The target was the Group-specific protein from Flavobacterium, or possibly one domain of it.

Target sequence: MNERWKYQLKTGGLWGVLMIVFSILFTLKEKPLEVQLTSPNFYIRSLVYLLAGTFILGYFNWKAKKKAEENKK

Starting minibinder sequence: SKEEAKAFVKDLLRFSIEMYLATNFMYFIVIKEAEEELEEAEGDEEEVEIIKDYIKDLKEYQNMPVNIIIKKHFKLLKIYPALN

Co-folded model of the target and the binder:
């Protein structure tokens, strides 16, 4: 597992988890947690959040880190 | 229909708020970790400068509106026509 992937998963995955957490919290007023966790739509959205976080935001955060390193060289 | 449009706008607003909060917290945590790395790298001036530049970019991203952050990221990935 290379350092880029590890970094992307850590930072982007964190964003994905936070998206899932806030999505649950904002929906609790309308649906209890148990109803949300049994909905197929919830799992589809959660997967999208994790993938978008890992591959888009994580990649960009990685590029920012690499840019800073390259500017030193 | 009008009813479907209202539901869509409500869902979009909720998603935007969630995205703003998640992005802000993510960068806050990532910046805190980078600041700890900066403190640990105190004796290495080259690494300190690299980490400072990294933190500067992260703080810039944290303070951008979400739509601008997404647009900037997609421009770097050349997936940018979908944002126009």
């Amino acid at each position: 597992m290379n350092e880029r992937w590890k970094y992307q998963l850590k930072t982007g995955g964190l964003w994905g988890v936070l998206m899932i957490v806030f999505s649950i919290l904002f929906t609790l007023k309308e649906k209890p947690l148990e109803v949300q966790l049994t909905s197929p739509n919830f799992y589809i959205r959660s997967l999208v959040y994790l993938l978008a976080g890992t591959f888009i935001l994580g990649y960009f955060n990685w590029k920012a880190k690499k840019k800073a390193e390259e500017n030193k060289k | 229909s009008k009813e479907e449009a209202k539901a869509f706008v409500k869902d979009l607003l909720r998603f935007s708020i969630e995205m703003y909060l998640a992005t802000n917290f993510m960068y806050f945590i990532v910046i805190k970790e980078a600041e700890e790395e900066l403190e640990e790298a105190e004796g290495d001036e080259e690494e300190v400068e690299i980490i400072k530049d990294y933190i500067k970019d992260l703080k810039e991203y944290q303070n951008m509106p979400v739509n601008i952050i997404i647009k900037k990221h997609f421009k770097l990935l050349k997936i940018y026509p979908a944002l126009n």

Every structure and every effect on binding described here was computed, not measured in an experiment.

We began with I50M, in the binder's second helix, where Ile50 lay against the target's Ala68 and Lys72. Predicted affinity stayed about the same, although methionine also reached the target's Glu69. The starting design remained the template, the best design so far, and a mutation was carried forward only if it improved on that template.

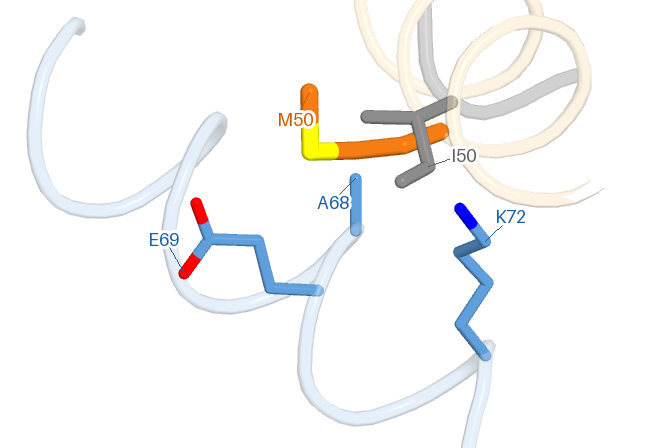
I50M, with the old side chain in gray, the new one in orange, and the target's Ala68, Glu69 and Lys72 in blue. Dashes in these pictures mark polar contacts in a single prediction; the text follows the consensus of the predictions, so the two can differ.

Next door, E49D shortened a glutamate that only grazed the target's Lys72. No real change in affinity was expected. Aspartate settled against that lysine, but it offered the same negative charge as before.

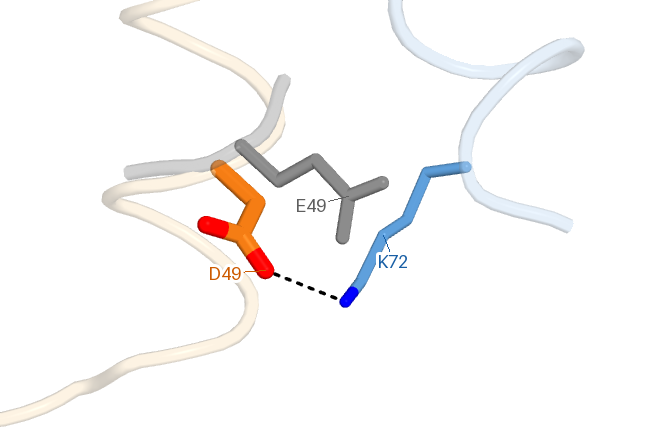
E49D beside the target's Lys72.

E18V took us to the first helix, where Glu18 rested on the target's Met19, Phe22, Ser23 and Phe26. Modelled affinity held level. Valine kept all those partners, and the binder's Ile70 met the target's Phe60. This largely nonpolar patch apparently did not need a charge at binder position 18.

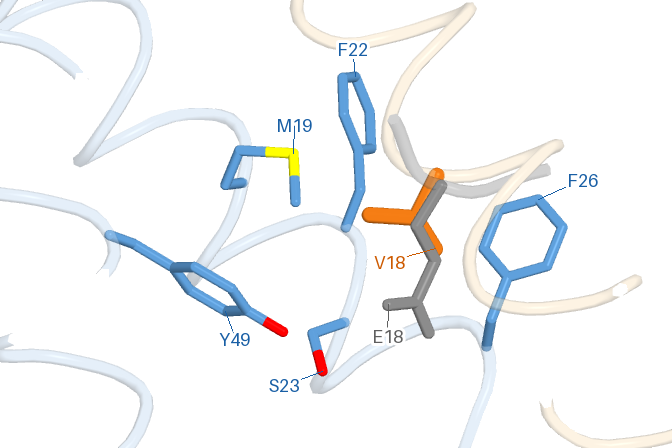
E18V with the target's Met19, Phe22, Ser23 and Phe26.

L21M replaced a leucine lying against the target's Phe22 and Phe26. It was expected to leave affinity much as it was. Methionine, also hydrophobic, touched both rings, while the binder's Phe25 lost the target's Phe22 and its Tyr54 leaned onto the target's Tyr7.

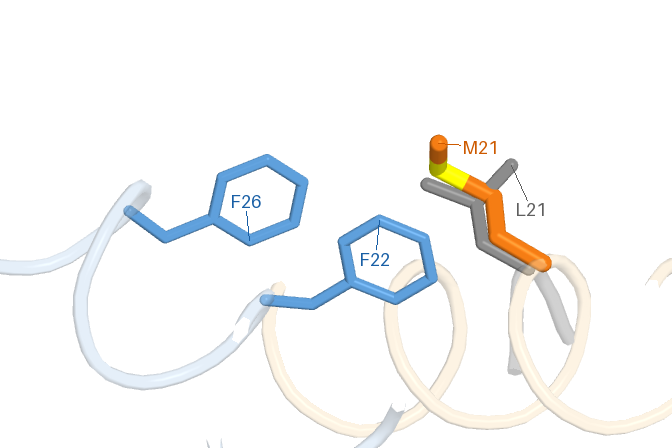
L21M facing the target's Phe22 and Phe26.

The next round paired M26Q with H73F. The binder's Met26 had touched the target's Trp15, and its His73 the target's Phe60. Together the mutations were neutral for predicted affinity. Gln26 contacted the target's Leu14 and Trp15, Phe73 found no stable partner, and the binder's Tyr61 picked up the target's Ala64. Small gains and losses may have cancelled.

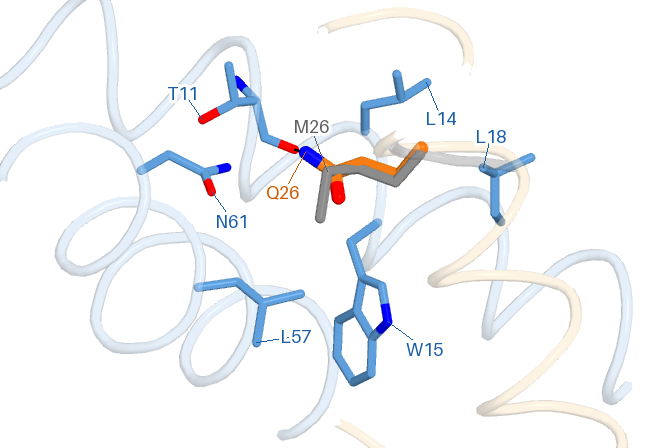
M26Q among target residues including Leu14 and Trp15.

With E49L we returned to the glutamate at the fringe of the target's Lys72. Expected affinity hardly moved. Leucine also just brushed the lysine, suggesting that the negative charge here had contributed little.

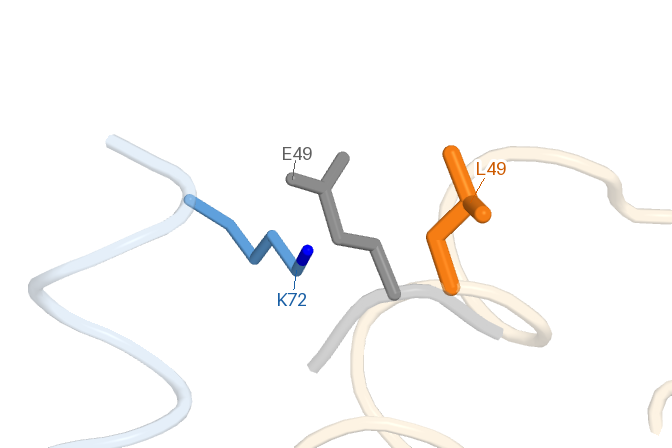
E49L near the target's Lys72.

E18V then reappeared alongside T23I. The binder's Glu18 sat on the patch around the target's Phe22, and its Thr23 made a hydrogen bond to the target's Trp15. The pair was expected neither to enhance nor to reduce affinity. Valine retained the patch, but isoleucine, lacking a hydroxyl, only skimmed Trp15, and the binder's Ala22 lost the target's Phe22. The hydrogen bond seemed dispensable, at least in this combination.

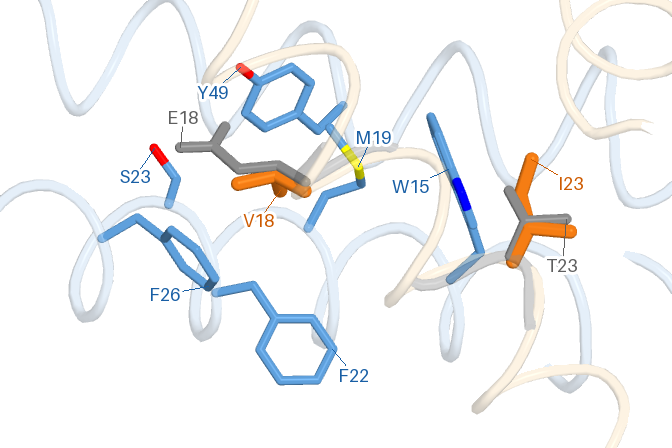
E18V and T23I with target residues including Trp15, Met19, Phe22 and Phe26.

M26S and E49T changed the methionine on the target's Trp15 and the glutamate near its Lys72. The prediction was for similar affinity. Ser26 touched the target's Leu14 and Trp15, while Thr49 had no lasting contact. A long side chain at binder position 26 therefore looked optional.

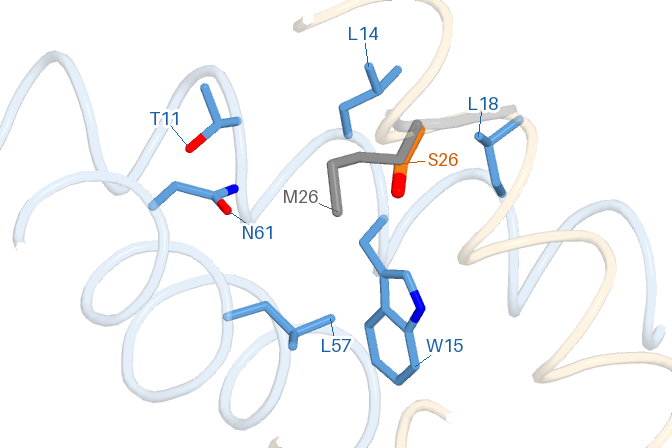
M26S with target residues including Leu14 and Trp15.

I17A trimmed an isoleucine that leaned on the target's Phe26. Computed affinity was essentially unchanged. Alanine still reached the ring, so the extra bulk was probably unnecessary. Elsewhere, the binder's Met26 and Tyr61 gained contact with the target's Thr11 and Ala64, respectively.

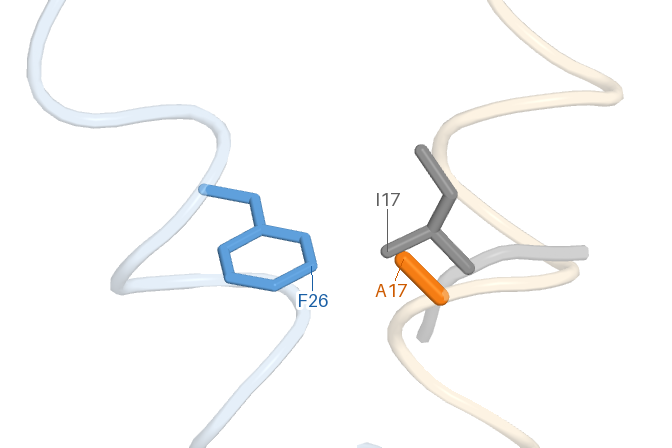
I17A next to the target's Phe26.

K72W altered the binder's own Lys72, which had no consistent partner on the target. It made no appreciable difference to expected affinity. Tryptophan found no partner either, so its large ring presumably went unused. The binder's Tyr61 gained the target's Ala64, while its His73 left the target's Phe60.

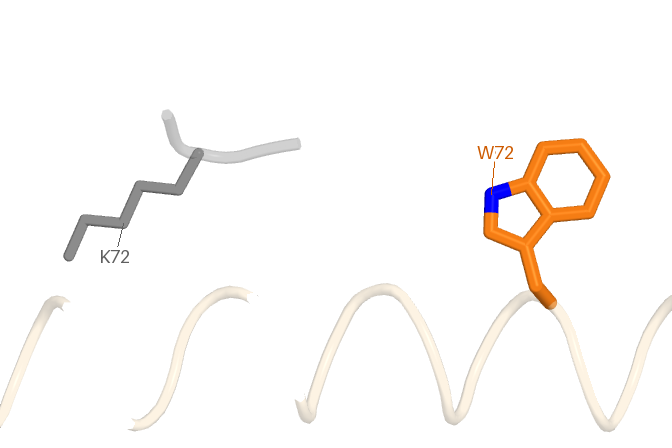
K72W, with the old binder laid onto the new pose and no target residue close enough to draw.

L21G removed the side chain that met the target's Phe22 and Phe26. Affinity was predicted to hold steady. Glycine scarcely reached Phe22, and the binder's Phe25 lost that ring. Meanwhile, the binder's His73 hydrogen-bonded to the target backbone at Phe60, and its Leu76 met the target's Lys67, perhaps compensating.

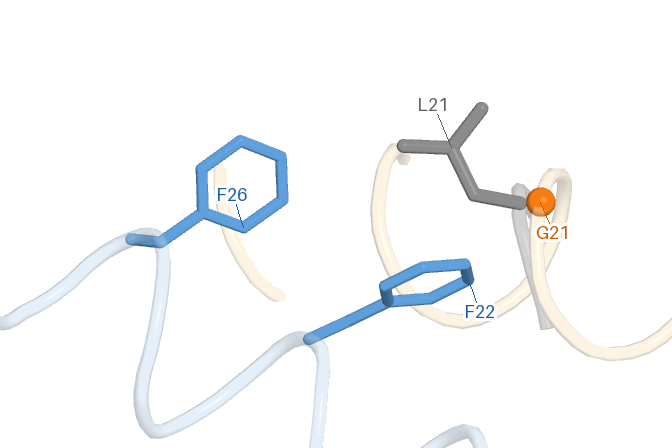
L21G opposite the target's Phe22 and Phe26.

Y27Q and V30E came together. The binder's Tyr27 had hydrogen-bonded to the target's Asn61, and its Val30 had rested on the target's Thr11. This pair was expected to reduce affinity and was not kept. The complex could not be modelled reliably, leaving no new contacts to inspect. Losing the tyrosine's reach or putting a charge at a packed position could have been costly, but neither mutation was tried alone.

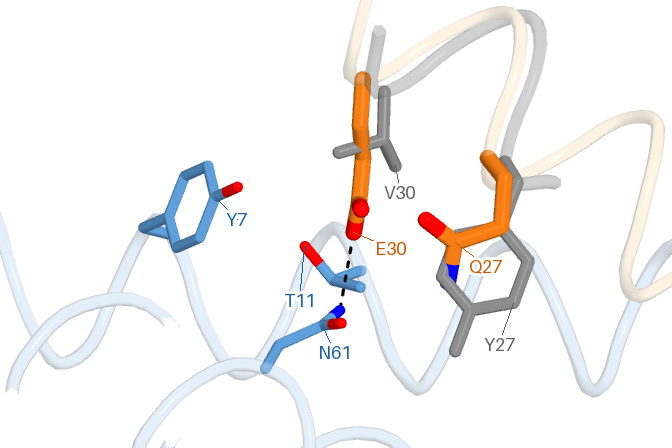
Y27Q and V30E with the target's Tyr7, Thr11 and Asn61.

Then came E18W with Y61T. The binder's Glu18 lay across the target's Met19, Phe22, Ser23 and Phe26, while its Tyr61 lightly touched the target's Ala64. Reduced affinity was predicted, and the template stood. No trustworthy binding arrangement emerged. Tryptophan may have crowded a site that accepted glutamate and valine, or the lost tyrosine ring may have mattered.

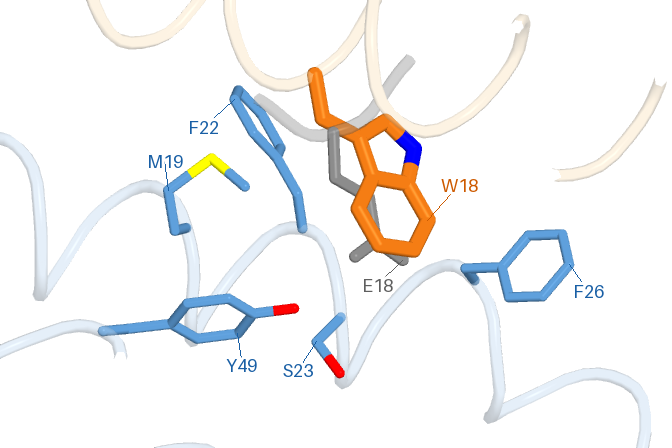
E18W with the target's Met19, Phe22, Ser23, Phe26 and Tyr49.

H73Y exchanged the histidine on the target's Phe60 for a larger ring. Modelled affinity was comparable to the template's. Like phenylalanine earlier, tyrosine made no persistent contact, suggesting that the histidine's contact was worth little.

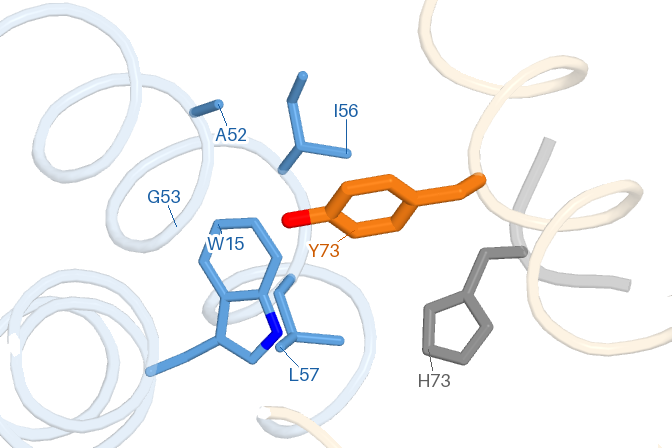
H73Y, with the old binder laid onto the new pose, and target residues including Trp15, Ile56 and Leu57.

I29H put a polar ring where isoleucine met the target's Leu14. Little effect on affinity was expected. Histidine kept that contact, so the position seemed to tolerate some polarity. The binder's Met26 also reached the target's Thr11, and its Glu37 formed a salt bridge with the target's Lys65, without evident benefit.

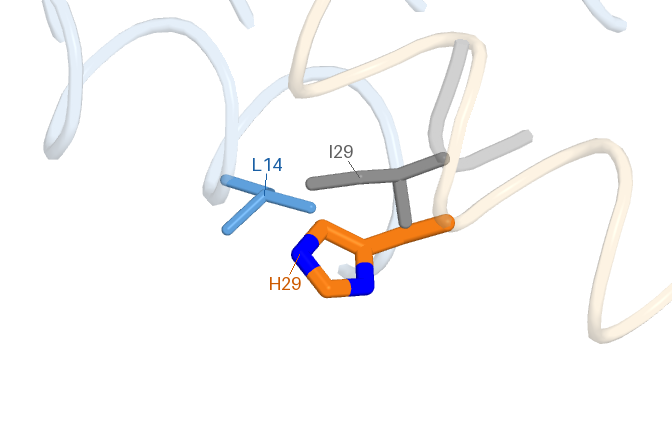
I29H beside the target's Leu14.

V30L and E46R changed the valine on the target's Thr11 and a glutamate that just reached its Lys72. Predicted affinity remained about level. Leucine stayed on Thr11, and arginine hydrogen-bonded to the backbone of that lysine. Binder position 30 apparently had room for a slightly larger nonpolar group.

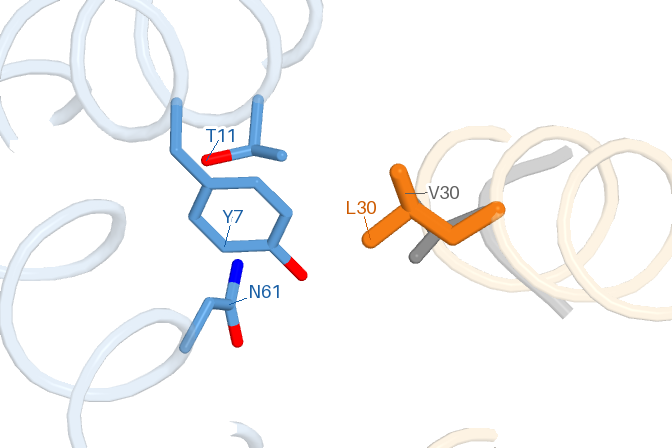
V30L with the target's Tyr7, Thr11 and Asn61.

M19A and P65F changed one residue in each helix. The binder's Met19 had only brushed the target's Trp15 and Met19, and its Pro65 had no regular partner. The pair was expected to enhance affinity greatly, and this design became the template.

Ala19 now fitted against the target's Met19, and Phe65 lay on the target's Leu57 and Phe60. Along the binder's second helix, Asp57 and Tyr61 gained the target's Ala64 and Leu58 gained the target's Asn61, although His73 lost the target's Phe60. Phenylalanine plausibly covered exposed hydrophobic surface, and removing proline, which cannot donate a backbone hydrogen bond, may have steadied the helix. The small alanine may also have allowed a closer approach. Because the mutations came together, neither could take the credit alone.

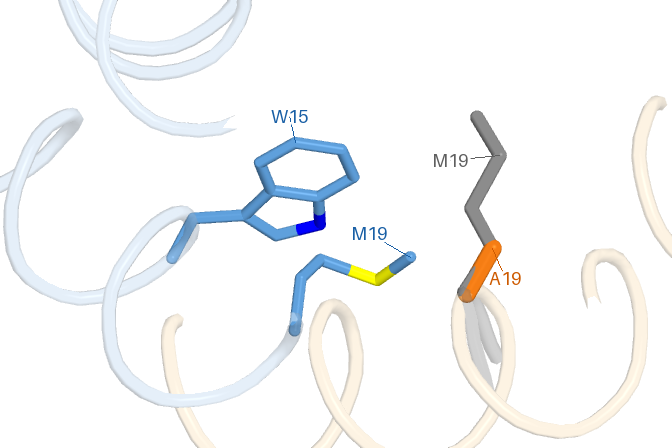
M19A with the target's Trp15 and Met19.

On this template, I50M was tried again, with Ile50 now touching the target's Ala68, Glu69 and Lys72. Enhanced affinity was predicted, and the mutation was kept. Methionine had the same partners, but the binder's Glu47 gained a salt bridge to the target's Lys72. The flexible, unbranched side chain may have suited an adjusted fit of the second helix, which could explain why the same mutation had been neutral in the starting design.

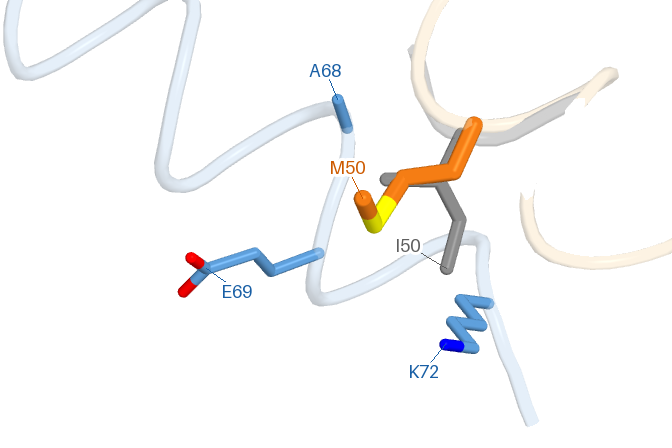
I50M with the target's Ala68, Glu69 and Lys72.

The best design thus carried M19A, I50M and P65F, and its predicted affinity was far above that of the start.

Final sequence: SKEEAKAFVKDLLRFSIEAYLATNFMYFIVIKEAEEELEEAEGDEEEVEMIKDYIKDLKEYQNMFVNIIIKKHFKLLKIYPALN

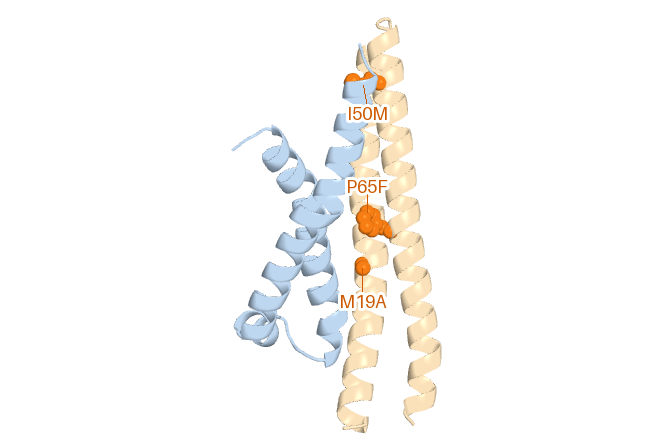
The whole final complex, with the target in pale blue, the binder in pale orange and the mutated side chains as orange spheres.

So what did this target want? The predictions favored two binder helices covering its nonpolar surface, supported by polar contacts. On the first, Phe15, Glu18, Ala19, Leu21, Ala22 and Met26 covered the target face bearing Trp15, Met19, Phe22 and Phe26, and smaller side chains were often tolerated. On the second, the predictions favored an aromatic residue at position 65 against the target's Leu57 and Phe60, together with a small one at binder position 19. With that pair present, they preferred methionine at binder position 50.

The best design also retained hydrogen bonds from its Tyr27 and Tyr54 to the target's Asn61 and Tyr7, and nonpolar Val30 against the target's Thr11. Its Arg14, Glu33, Glu47 and Asp57 formed salt bridges with the target's Glu30, Lys10, Lys72 and Lys67, respectively, though none of those four binder residues was mutated. The combinations to avoid, by these predictions, were glutamine at binder position 27 with a negative charge at 30, and bulky tryptophan at 18 with threonine at 61. The mutations tried at binder positions 49, 72 and 73 offered no predicted gain.